# Reading a nanobody interface on an acyl carrier protein

The starting design is a 121-residue nanobody that rests all three CDR loops on an acyl carrier protein from an unclassified Kitasatospora.

Target sequence: MATTTEHGPVVADIIGIFADILDADGEISPDSDFFESGGNSVLAGVLVAKLQKAFQAKVTIREVFAASTPAQLADVVVARAAAPR

Starting nanobody: DVQLQESGGGSVQAGGSLTLSCTASGLLIRLNLMGWYRQAPGKERELIATISAIGRTDYKDSVQGRFIITRDNTGDNTKSTVTLQMNRLKPEDTAVYYCNTENYRTGENTWGQGTRVTVSS

This is the structural model for those sequences.
């Protein structure tokens, strides 16, 4: 049974982006912290760029530091994708 | 409200190719998971391919390597176009093909009206 969480497909996409950037051989979950999973400020910049391009959402590096898990960041991505330019 | 319109169905001989298209509209639909289901006569509807907002794809084994799903999310957030390129078609691929969207927020699925594909020997 697929249990949906808020922003389910977006969370799954961000999990994939985390795994890609971090070259993680472990599992990335909705609650995995980017920085605790091997991220750093340089890689956070890469993450911001990928999110902006992928979702056409003006996500900032400050927001990544504040919302550093896929679940948290999905809320930010959806909000920024909904915002007027 | 979500609107899905499939096109591109038709008849083709085995070994041939067809391209299906789905135009989708709805609030923030570009964030949705998009996909294709099919239903052969007397069978249950089955998921055959998905593509995420960022282009991540997944395929049912029976179509892997023959079908290619692609997505055009350019433009505003309320529209998305998804394409299914079907190659090396077999009579077993004969079915009604449905475009599908899974809501980015709720996971709710919506299907289009379907487009018929007939593959003859």
């Amino acid at each position: 049974m697929a249990t949906t969480t808020e922003h389910g497909p977006v969370v799954a996409d961000i999990i994939g982006i985390f795994a890609d950037i971090l070259d993680a051989d472990g599992e990335i979950s909705p609650d995995s912290d980017f920085f605790e999973s091997g991220g750093n400020s340089v890689l956070a910049g890469v993450l911001v760029a990928k999110l902006q391009k992928a979702f056409q959402a003006k996500v900032t590096i400050r927001e990544v530091f504040a919302a550093s898990t896929p679940a948290q960041l999905a809320d930010v991505v959806v909000a920024r994708a909904a915002a007027p330019r | 409200d979500v609107q899905l319109q499939e096109s591109g169905g038709g008849s083709v001989q085995a070994g041939g190719s067809l391209t299906l298209s789905c135009t989708a509209s709805g609030l923030l639909i570009r964030l949705n998971l998009m996909g294709w289901y099919r239903q052969a006569p007397g069978k249950e509807r089955e998921l055959i391919a998905t593509i995420s907002a960022i282009g991540r794809t997944d395929y049912k084994d029976s179509v892997q390597g023959r079908f290619i799903i692609t997505r055009d999310n350019t433009g505003d957030n309320t529209k998305s176009t998804v394409t299914l390129q079907m190659n090396r078609l077999k009579p077993e691929d004969t079915a009604v093909y449905y475009c599908n969207t899974e809501n980015y927020r709720t996971g709710e699925n919506t299907w289009g009206q379907g487009t018929r594909v007939t593959v003859s020997s």

Numbering runs sequentially along each chain, with no antibody scheme. The nanobody's CDR1 covers target Pro9, Val10, Phe55, Val78 and their neighbours. CDR2 hydrogen-bonds to target Asp13, while CDR3 follows the loop from target Glu6 to Pro9.

All structures and binding effects here come from computer prediction, not from laboratory measurement. Each candidate mutates the incumbent, the best design so far, and is compared with it.

## 1. Leu33Met + Ile54Thr

Nanobody Leu33 rests on target Pro9, and Ile54 lies against target Asp13, Ile17, Ala54 and Phe55. What do methionine and threonine do here?

Prediction: The candidate ranks lower and has no reliable pose. Threonine offers less nonpolar surface and methionine is more flexible, so either could loosen the fit.

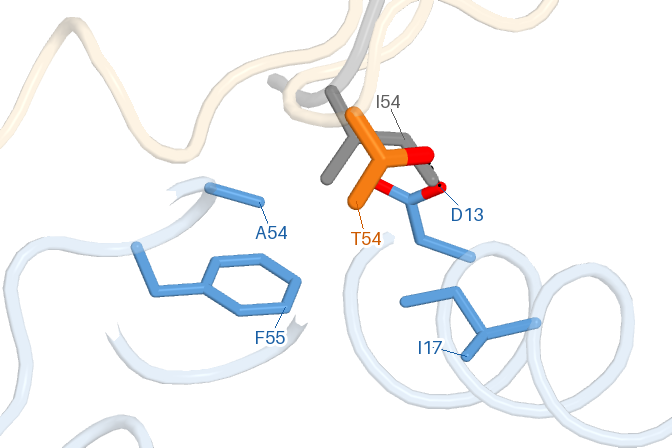
Ile54Thr beside target Asp13, Ile17, Ala54 and Phe55, with the old side chain gray, the new one orange and the target blue. These views use one predicted model apiece and draw its polar contacts as dashes; the description keeps to bonds found in a majority of the models.

## 2. Ile29Val + Ala53Leu

Nanobody Ile29 has no lasting target contact, while Ala53 hydrogen-bonds through its backbone to target Asp13. How does shrinking one and enlarging the other fare?

Prediction: The pair is predicted to boost binding and becomes the incumbent. Leu53 keeps the bond and reaches target Phe55, plausibly burying more nonpolar surface, while Val29 stays uninvolved. Nanobody Arg30 gains a bond to the backbone of target Ala54, though Ile54 leaves target Ala54 and Phe55.

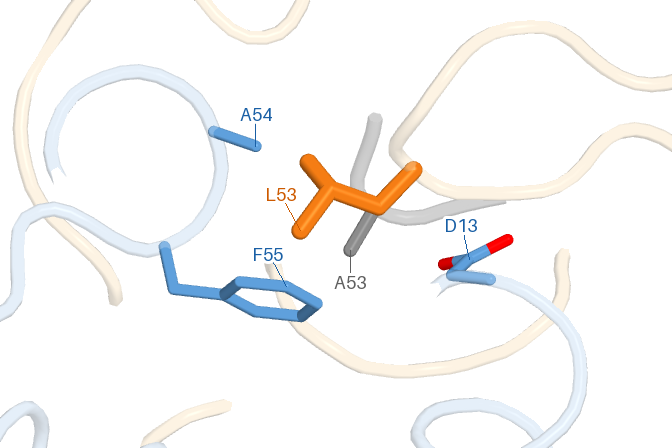
Ala53Leu with target Asp13, Ala54 and Phe55.

## 3. Leu33Asn + Tyr104Asp

Nanobody Leu33 covers target Pro9, and Tyr104 sits against target Val10 and Val78. What happens when both become small and polar?

Prediction: The predicted effect is strongly negative, with no dependable pose. An amide and a carboxylate probably pay too much to shed water against these nonpolar partners.

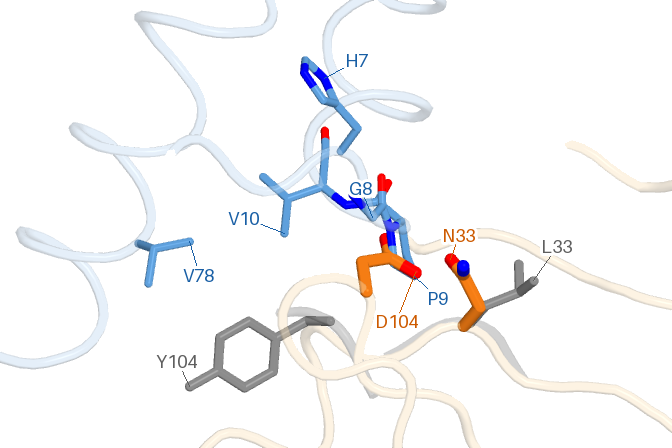
Tyr104Asp + Leu33Asn, overlaid on the incumbent's pose, near target Pro9, Val10 and Val78.

## 4. Ser52Thr + Arg105Gly

Nanobody Ser52 hydrogen-bonds to target Asp13, and Arg105 only grazes target Glu6. What follows from adding a methyl group to one and removing the other's side chain?

Prediction: The candidate ranks lower. Thr52 keeps the bond and also presses on target Asp13, Gly105 brushes target Glu6 and His7, and nanobody Glu102 loses its packing on target Pro9. Glycine may loosen CDR3, but threonine could also be responsible.

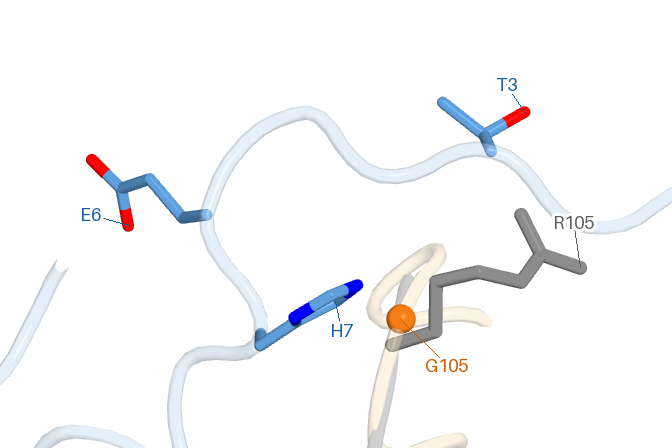
Arg105Gly near target Thr3, Glu6 and His7.

## 5. Asn103Leu + Tyr104Val

Nanobody Asn103 skims target Pro9, and Tyr104 lies on target Val10 and Val78. How do two aliphatic side chains compare?

Prediction: They are predicted to diminish binding sharply, and no clear pose emerges. Valine is nonpolar but may be too short to replace the ring, although Leu103 could contribute too.

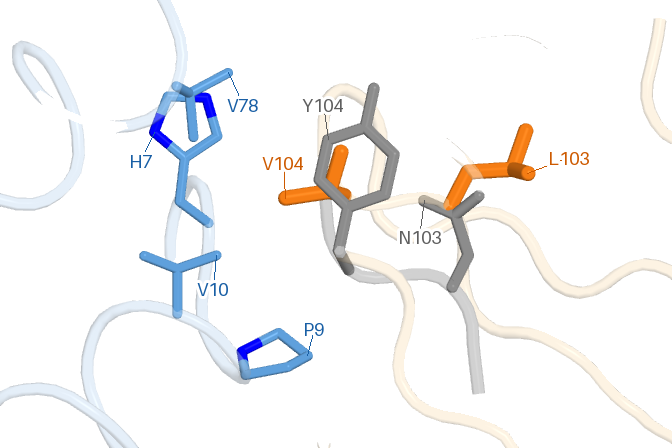
Tyr104Val + Asn103Leu with target His7, Pro9, Val10 and Val78.

## 6. Leu33Ile + Ile54Val

Nanobody Leu33 contacts target Pro9, while Ile54 now meets target Asp13, Gly16 and Ile17. What do two chemically conservative swaps bring?

Prediction: The candidate ranks far lower and its placement is uncertain. Branching closer to the backbone at 33, or losing a carbon at 54, may spoil a fit that depends on shape.

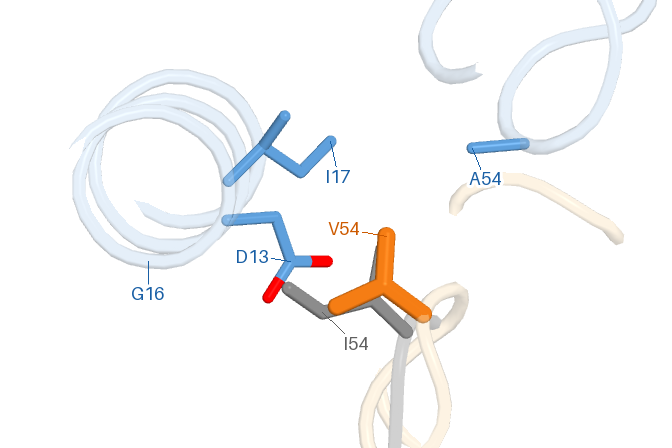
Ile54Val against target Asp13, Gly16, Ile17 and Ala54.

## 7. Ser52Tyr + Arg56Val

Nanobody Ser52 bonds to target Asp13, and Arg56 lightly touches target Ala12, Asp13 and Gly16. How does CDR2 respond to tyrosine and valine?

Prediction: The predicted effect is heavily negative, leaving no trustworthy pose. Tyrosine's hydroxyl sits much farther out than serine's, so the ring may crowd the site. Valine also removes a positive charge near the aspartate.

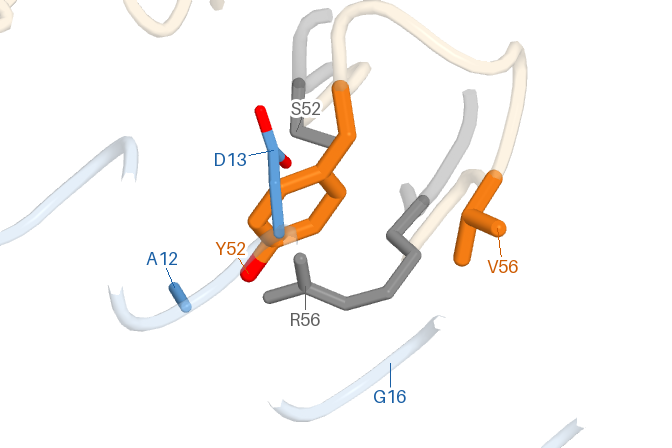
Ser52Tyr + Arg56Val with target Ala12, Asp13 and Gly16.

## 8. Leu53Lys + Ile54Val

Nanobody Leu53 lies on target Phe55 and bonds through its backbone to target Asp13. Ile54 contacts target Asp13, Gly16 and Ile17. What comes of a positive charge beside a shorter neighbour?

Prediction: This candidate ranks much lower, without a settled pose. Lysine may be poorly suited to covering an aromatic ring, though Val54, shared with candidate 6, is also suspect.

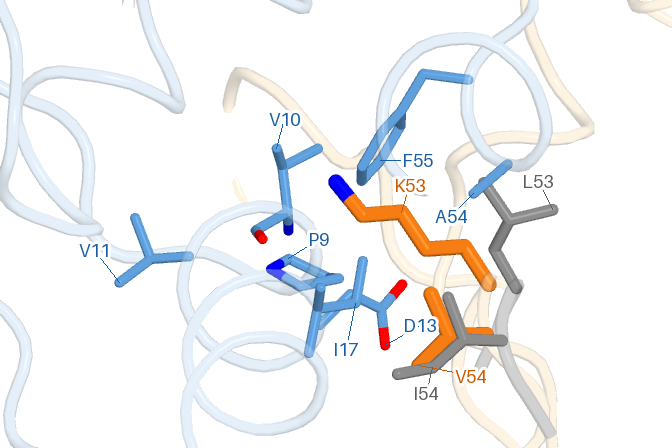
Leu53Lys + Ile54Val, overlaid on the incumbent's pose, near target Asp13, Ile17, Ala54 and Phe55.

## 9. Glu102Gln

Nanobody Glu102 leans on target Pro9. Does it matter if its charge goes while its size stays?

Prediction: The mutation is predicted to boost binding and joins the incumbent. Gln102 only brushes the proline, but nanobody Tyr104 gains a backbone-to-backbone bond with target Val10, and Asn77 bonds to the backbones of target Phe55 and Ala81. Leu53 loses its bond to target Asp13. A neutral amide probably sits more easily near this nonpolar spot, letting the loops settle.

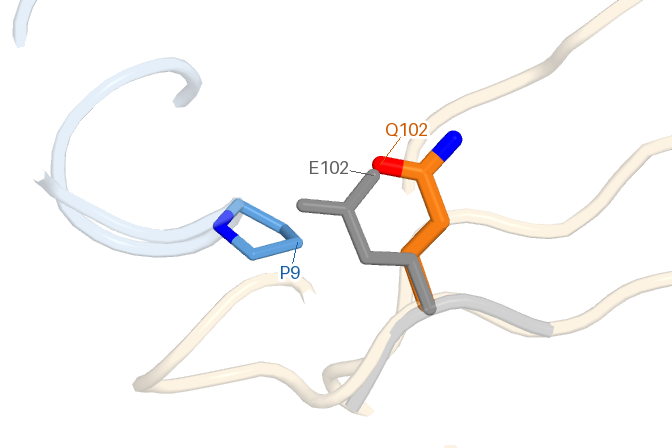
Glu102Gln beside target Pro9.

## 10. Arg56Lys + Gly107Ser

Nanobody Arg56 now touches target Ala12 and forms a salt bridge with target Asp13. Gly107 grazes target Gly8 and Pro9. What do lysine and serine change?

Prediction: The predicted effect is positive, and both mutations are carried forward. Lys56 has no persistent contact, while Ser107 lightly meets target Thr4, Thr5, Gly8 and Pro9. The salt bridge appears dispensable, but these contacts do not explain the gain.

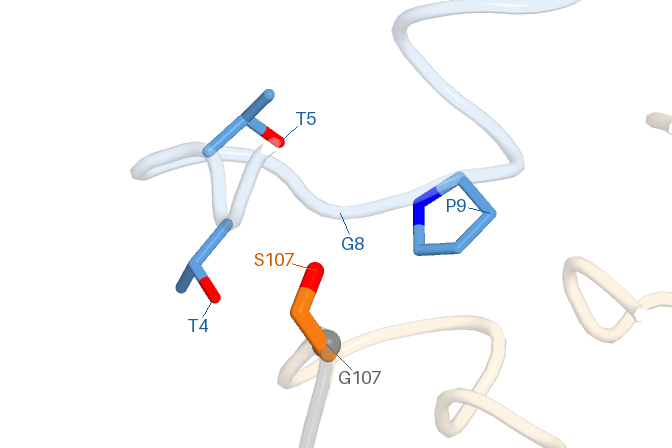
Gly107Ser near target Thr4, Thr5, Gly8 and Pro9.

## 11. Leu53Ala + Ser107Gly

Nanobody Leu53 covers target Phe55, and Ser107 skims the target's N-terminal loop. What if both return to their starting identities?

Prediction: The candidate ranks lower. Ala53 only grazes target Asp13 and Ala54, and Gly107 keeps faint contact with target Gly8 and Pro9. Nanobody Ile54 takes over on target Phe55, but Arg30, Gly75 and Asn77 lose hydrogen bonds to target residues 54 to 56. Leucine may help align that edge.

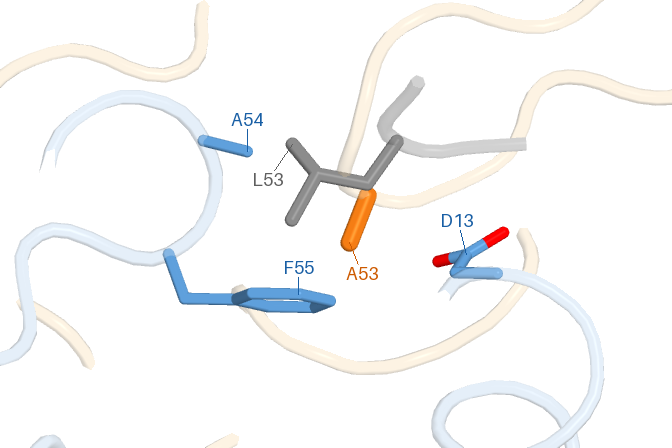
Leu53Ala with target Asp13, Ala54 and Phe55.

## 12. Leu31Tyr + Leu53Phe

Nanobody Leu31 and Leu53 both contact target Phe55, and Leu31 also meets target Val10. How do aromatic rings perform here?

Prediction: They are predicted to diminish binding greatly, and the pose is unresolved. Two rigid rings converging on one phenylalanine probably need more room than is available.

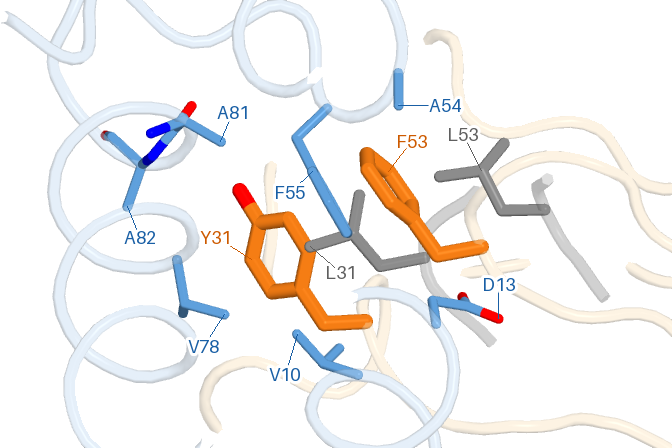
Leu31Tyr + Leu53Phe near target Val10, Ala54, Phe55 and Val78.

## 13. Leu53Met + Asp58Asn

Nanobody Leu53 rests on target Phe55, while Asp58 touches target Met1 and bonds to its backbone. What is the effect of methionine and a neutral amide?

Prediction: The predicted effect is negative. Met53 contacts both target Ala54 and Phe55, but Asn58 has no stable partner, and nanobody Asn77 loses its bond to target Phe55. Aspartate's charge may have helped hold the target's amino terminus, though methionine cannot be cleared.

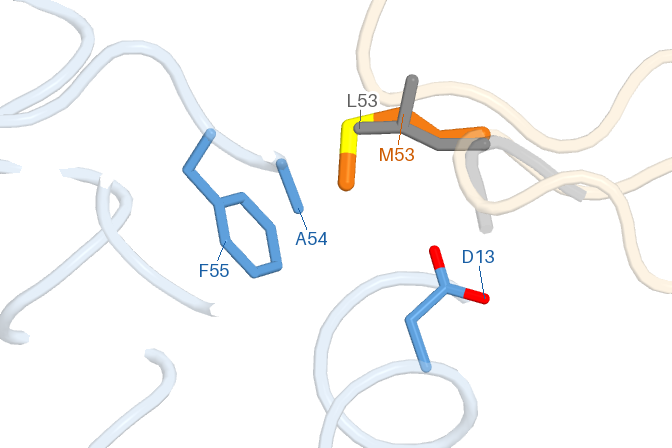
Leu53Met with target Asp13, Ala54 and Phe55.

## 14. Leu53Ala + Ser107Asp

Nanobody Leu53 sits on target Phe55, and Ser107 brushes target Thr4, Thr5, Gly8 and Pro9. How does alanine paired with aspartate rank?

Prediction: It ranks lower, and the pose shifts. Ala53 makes only glancing contacts, and Asp107 just reaches target Thr4. Nanobody Leu31 trades target Phe55 for Val78, while Arg30 and Gly75 again lose their bonds. The resemblance to candidate 11 suggests that losing leucine matters.

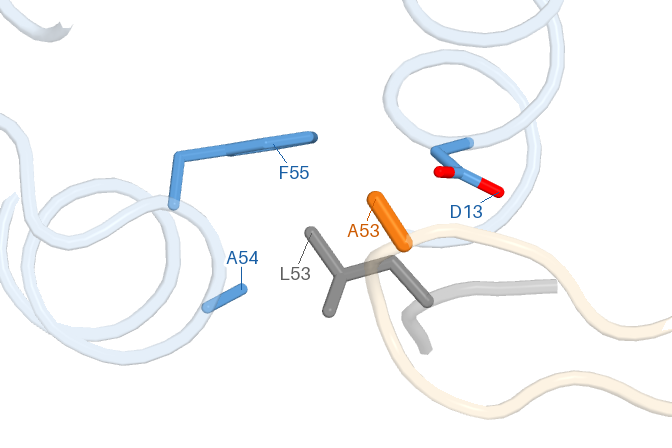
Leu53Ala beside target Asp13, Ala54 and Phe55.

## 15. Leu28Lys + Gln102Arg

Nanobody Leu28 lies across target Ala81 and Ala82, and Gln102 brushes target Pro9. What do two positive charges do?

Prediction: The pair is predicted to diminish binding substantially. Lys28 swaps its packing for a bond to the backbone of target Val78, and Arg102 still only skims the proline. Nanobody Tyr104 loses both its bond and its packing with target Val10. New hydrogen bonds apparently cannot repay those losses.

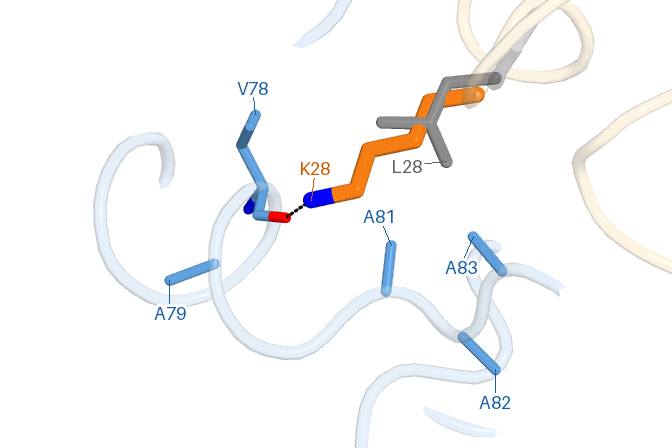
Leu28Lys near target Val78, Ala81 and Ala82.

## 16. Arg30Trp + Leu53Asp

Nanobody Arg30 bonds to the backbone of target Ala54 and lies along target Gln56, while Leu53 covers target Phe55. How do tryptophan and aspartate fare?

Prediction: The candidate ranks far lower, with no convincing pose. Tryptophan may be unable to reproduce arginine's bond, and aspartate would put negative charge between a nonpolar ring and target Asp13.

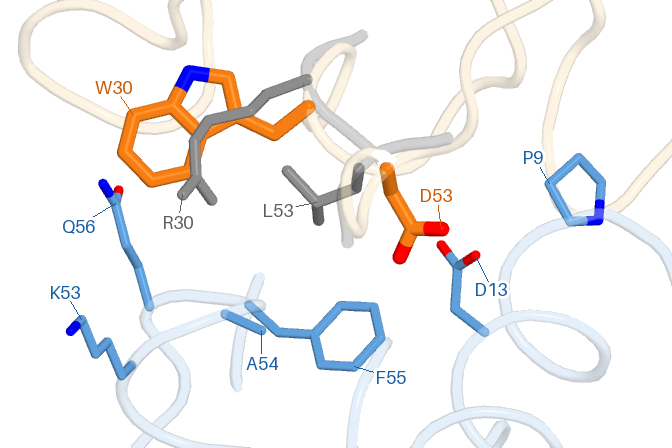
Arg30Trp + Leu53Asp, overlaid on the incumbent's pose, near target Asp13, Ala54, Phe55 and Gln56.

## 17. Ser52Thr + Asn103Tyr

Nanobody Ser52 bonds to target Asp13, and Asn103 grazes target Pro9. What happens when both grow?

Prediction: The predicted effect is negative. Thr52 loses the bond, and Tyr103 only brushes target Gly8 and Pro9. Nanobody Gln102 and Arg105 gain bonds to the target's N-terminal loop, but Tyr104 stops packing on target Val10. Both Thr52 candidates rank lower, hinting that serine fits better, although neither isolates it.

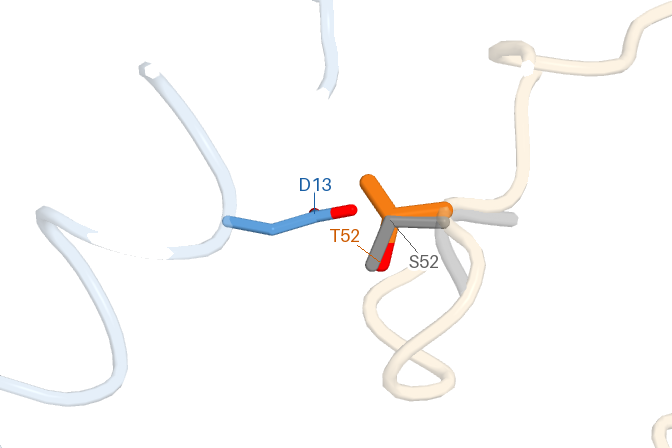
Ser52Thr beside target Asp13.

## 18. Arg30Gln + Leu31Trp

Nanobody Arg30 engages target Ala54 and Gln56, and Leu31 contacts target Val10 and Phe55. What results from shortening the first and enlarging the second?

Prediction: The mutations are predicted to diminish binding severely, and no firm pose is found. As in candidate 12, a ring at 31 may be too bulky. Glutamine may also fall short of arginine's partner.

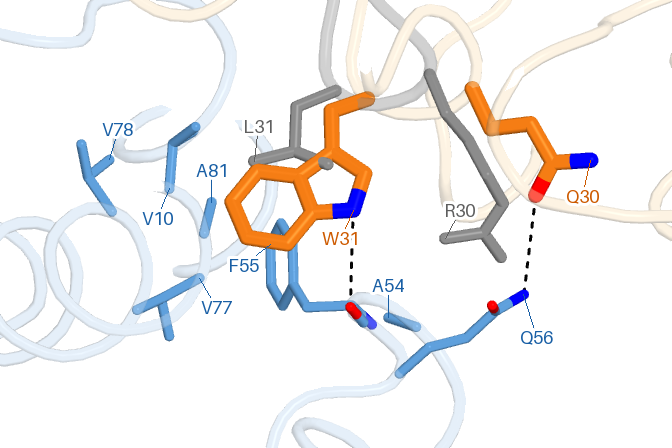
Leu31Trp + Arg30Gln near target Val10, Ala54, Phe55 and Gln56.

## 19. Ile54Leu + Ser107Asp

Nanobody Ile54 lies against target Asp13 and Ile17, and Ser107 skims the target's N-terminal loop. What do an isomer and an acid bring?

Prediction: The candidate ranks about level, so the incumbent stays. Leu54 keeps both contacts, probably because it preserves size and nonpolar character, while Asp107 has none that lasts. Nanobody Ser52 loses its bond and Tyr104 its packing on target Val10, perhaps offset by new contacts from Asn77, Gln102 and Arg105.

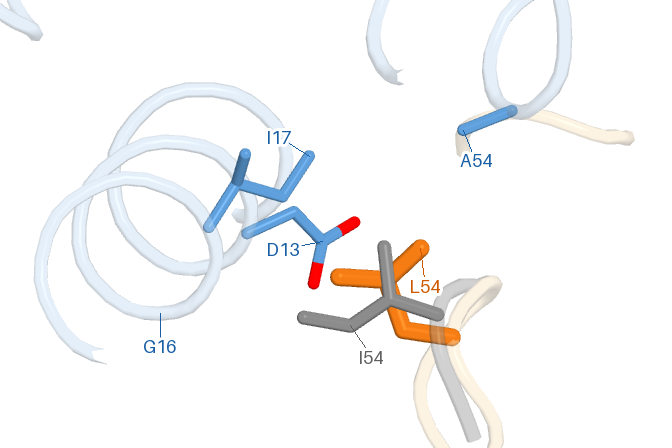
Ile54Leu with target Asp13, Gly16, Ile17 and Ala54.

## What this target wants from a binder

The best design is candidate 10, carrying Ile29Val + Ala53Leu + Arg56Lys + Glu102Gln + Gly107Ser. It ranks far higher than the start, and its interface is predicted with confidence.

Final nanobody: DVQLQESGGGSVQAGGSLTLSCTASGLLVRLNLMGWYRQAPGKERELIATISLIGKTDYKDSVQGRFIITRDNTGDNTKSTVTLQMNRLKPEDTAVYYCNTQNYRTSENTWGQGTRVTVSS

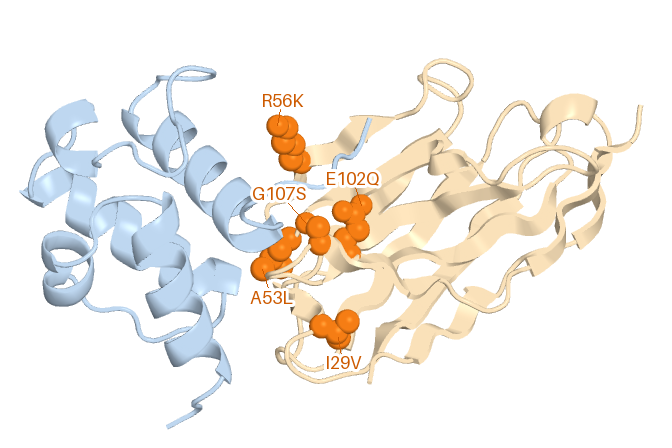
The final complex, with the target pale blue, the nanobody pale orange and side chains that differ from the start as orange spheres.

The predictions favor a closely fitted nonpolar core: nanobody Leu28 on target Ala81 and Ala82, Leu31 on target Val10 and Phe55, Leu33 on target Pro9, and Leu53 on target Phe55. Position 54 suits isoleucine or leucine against target Asp13 and Ile17. Tyr104 spans target Val10 and Val78 and adds a backbone bond.

Around that core, the predictions favor small, polar Ser52 at target Asp13, long Arg30 reaching the backbone of target Ala54, and neutral glutamine over glutamate at 102. Nanobody Asp58 holds target Met1, and framework residues add contacts: Leu47 and Thr50 with target Ala2, and Gly75 and Asn77 with target Gln56 and Phe55. Position 107 appears more tolerant.

The predictions argue against charge at 28, 53 or 104, rings at 31, 52 or 53, shorter side chains at 53, 54 or 104, and replacing Leu33. These warnings all come from paired mutations, so each is an inference, and only Glu102Gln is tested alone.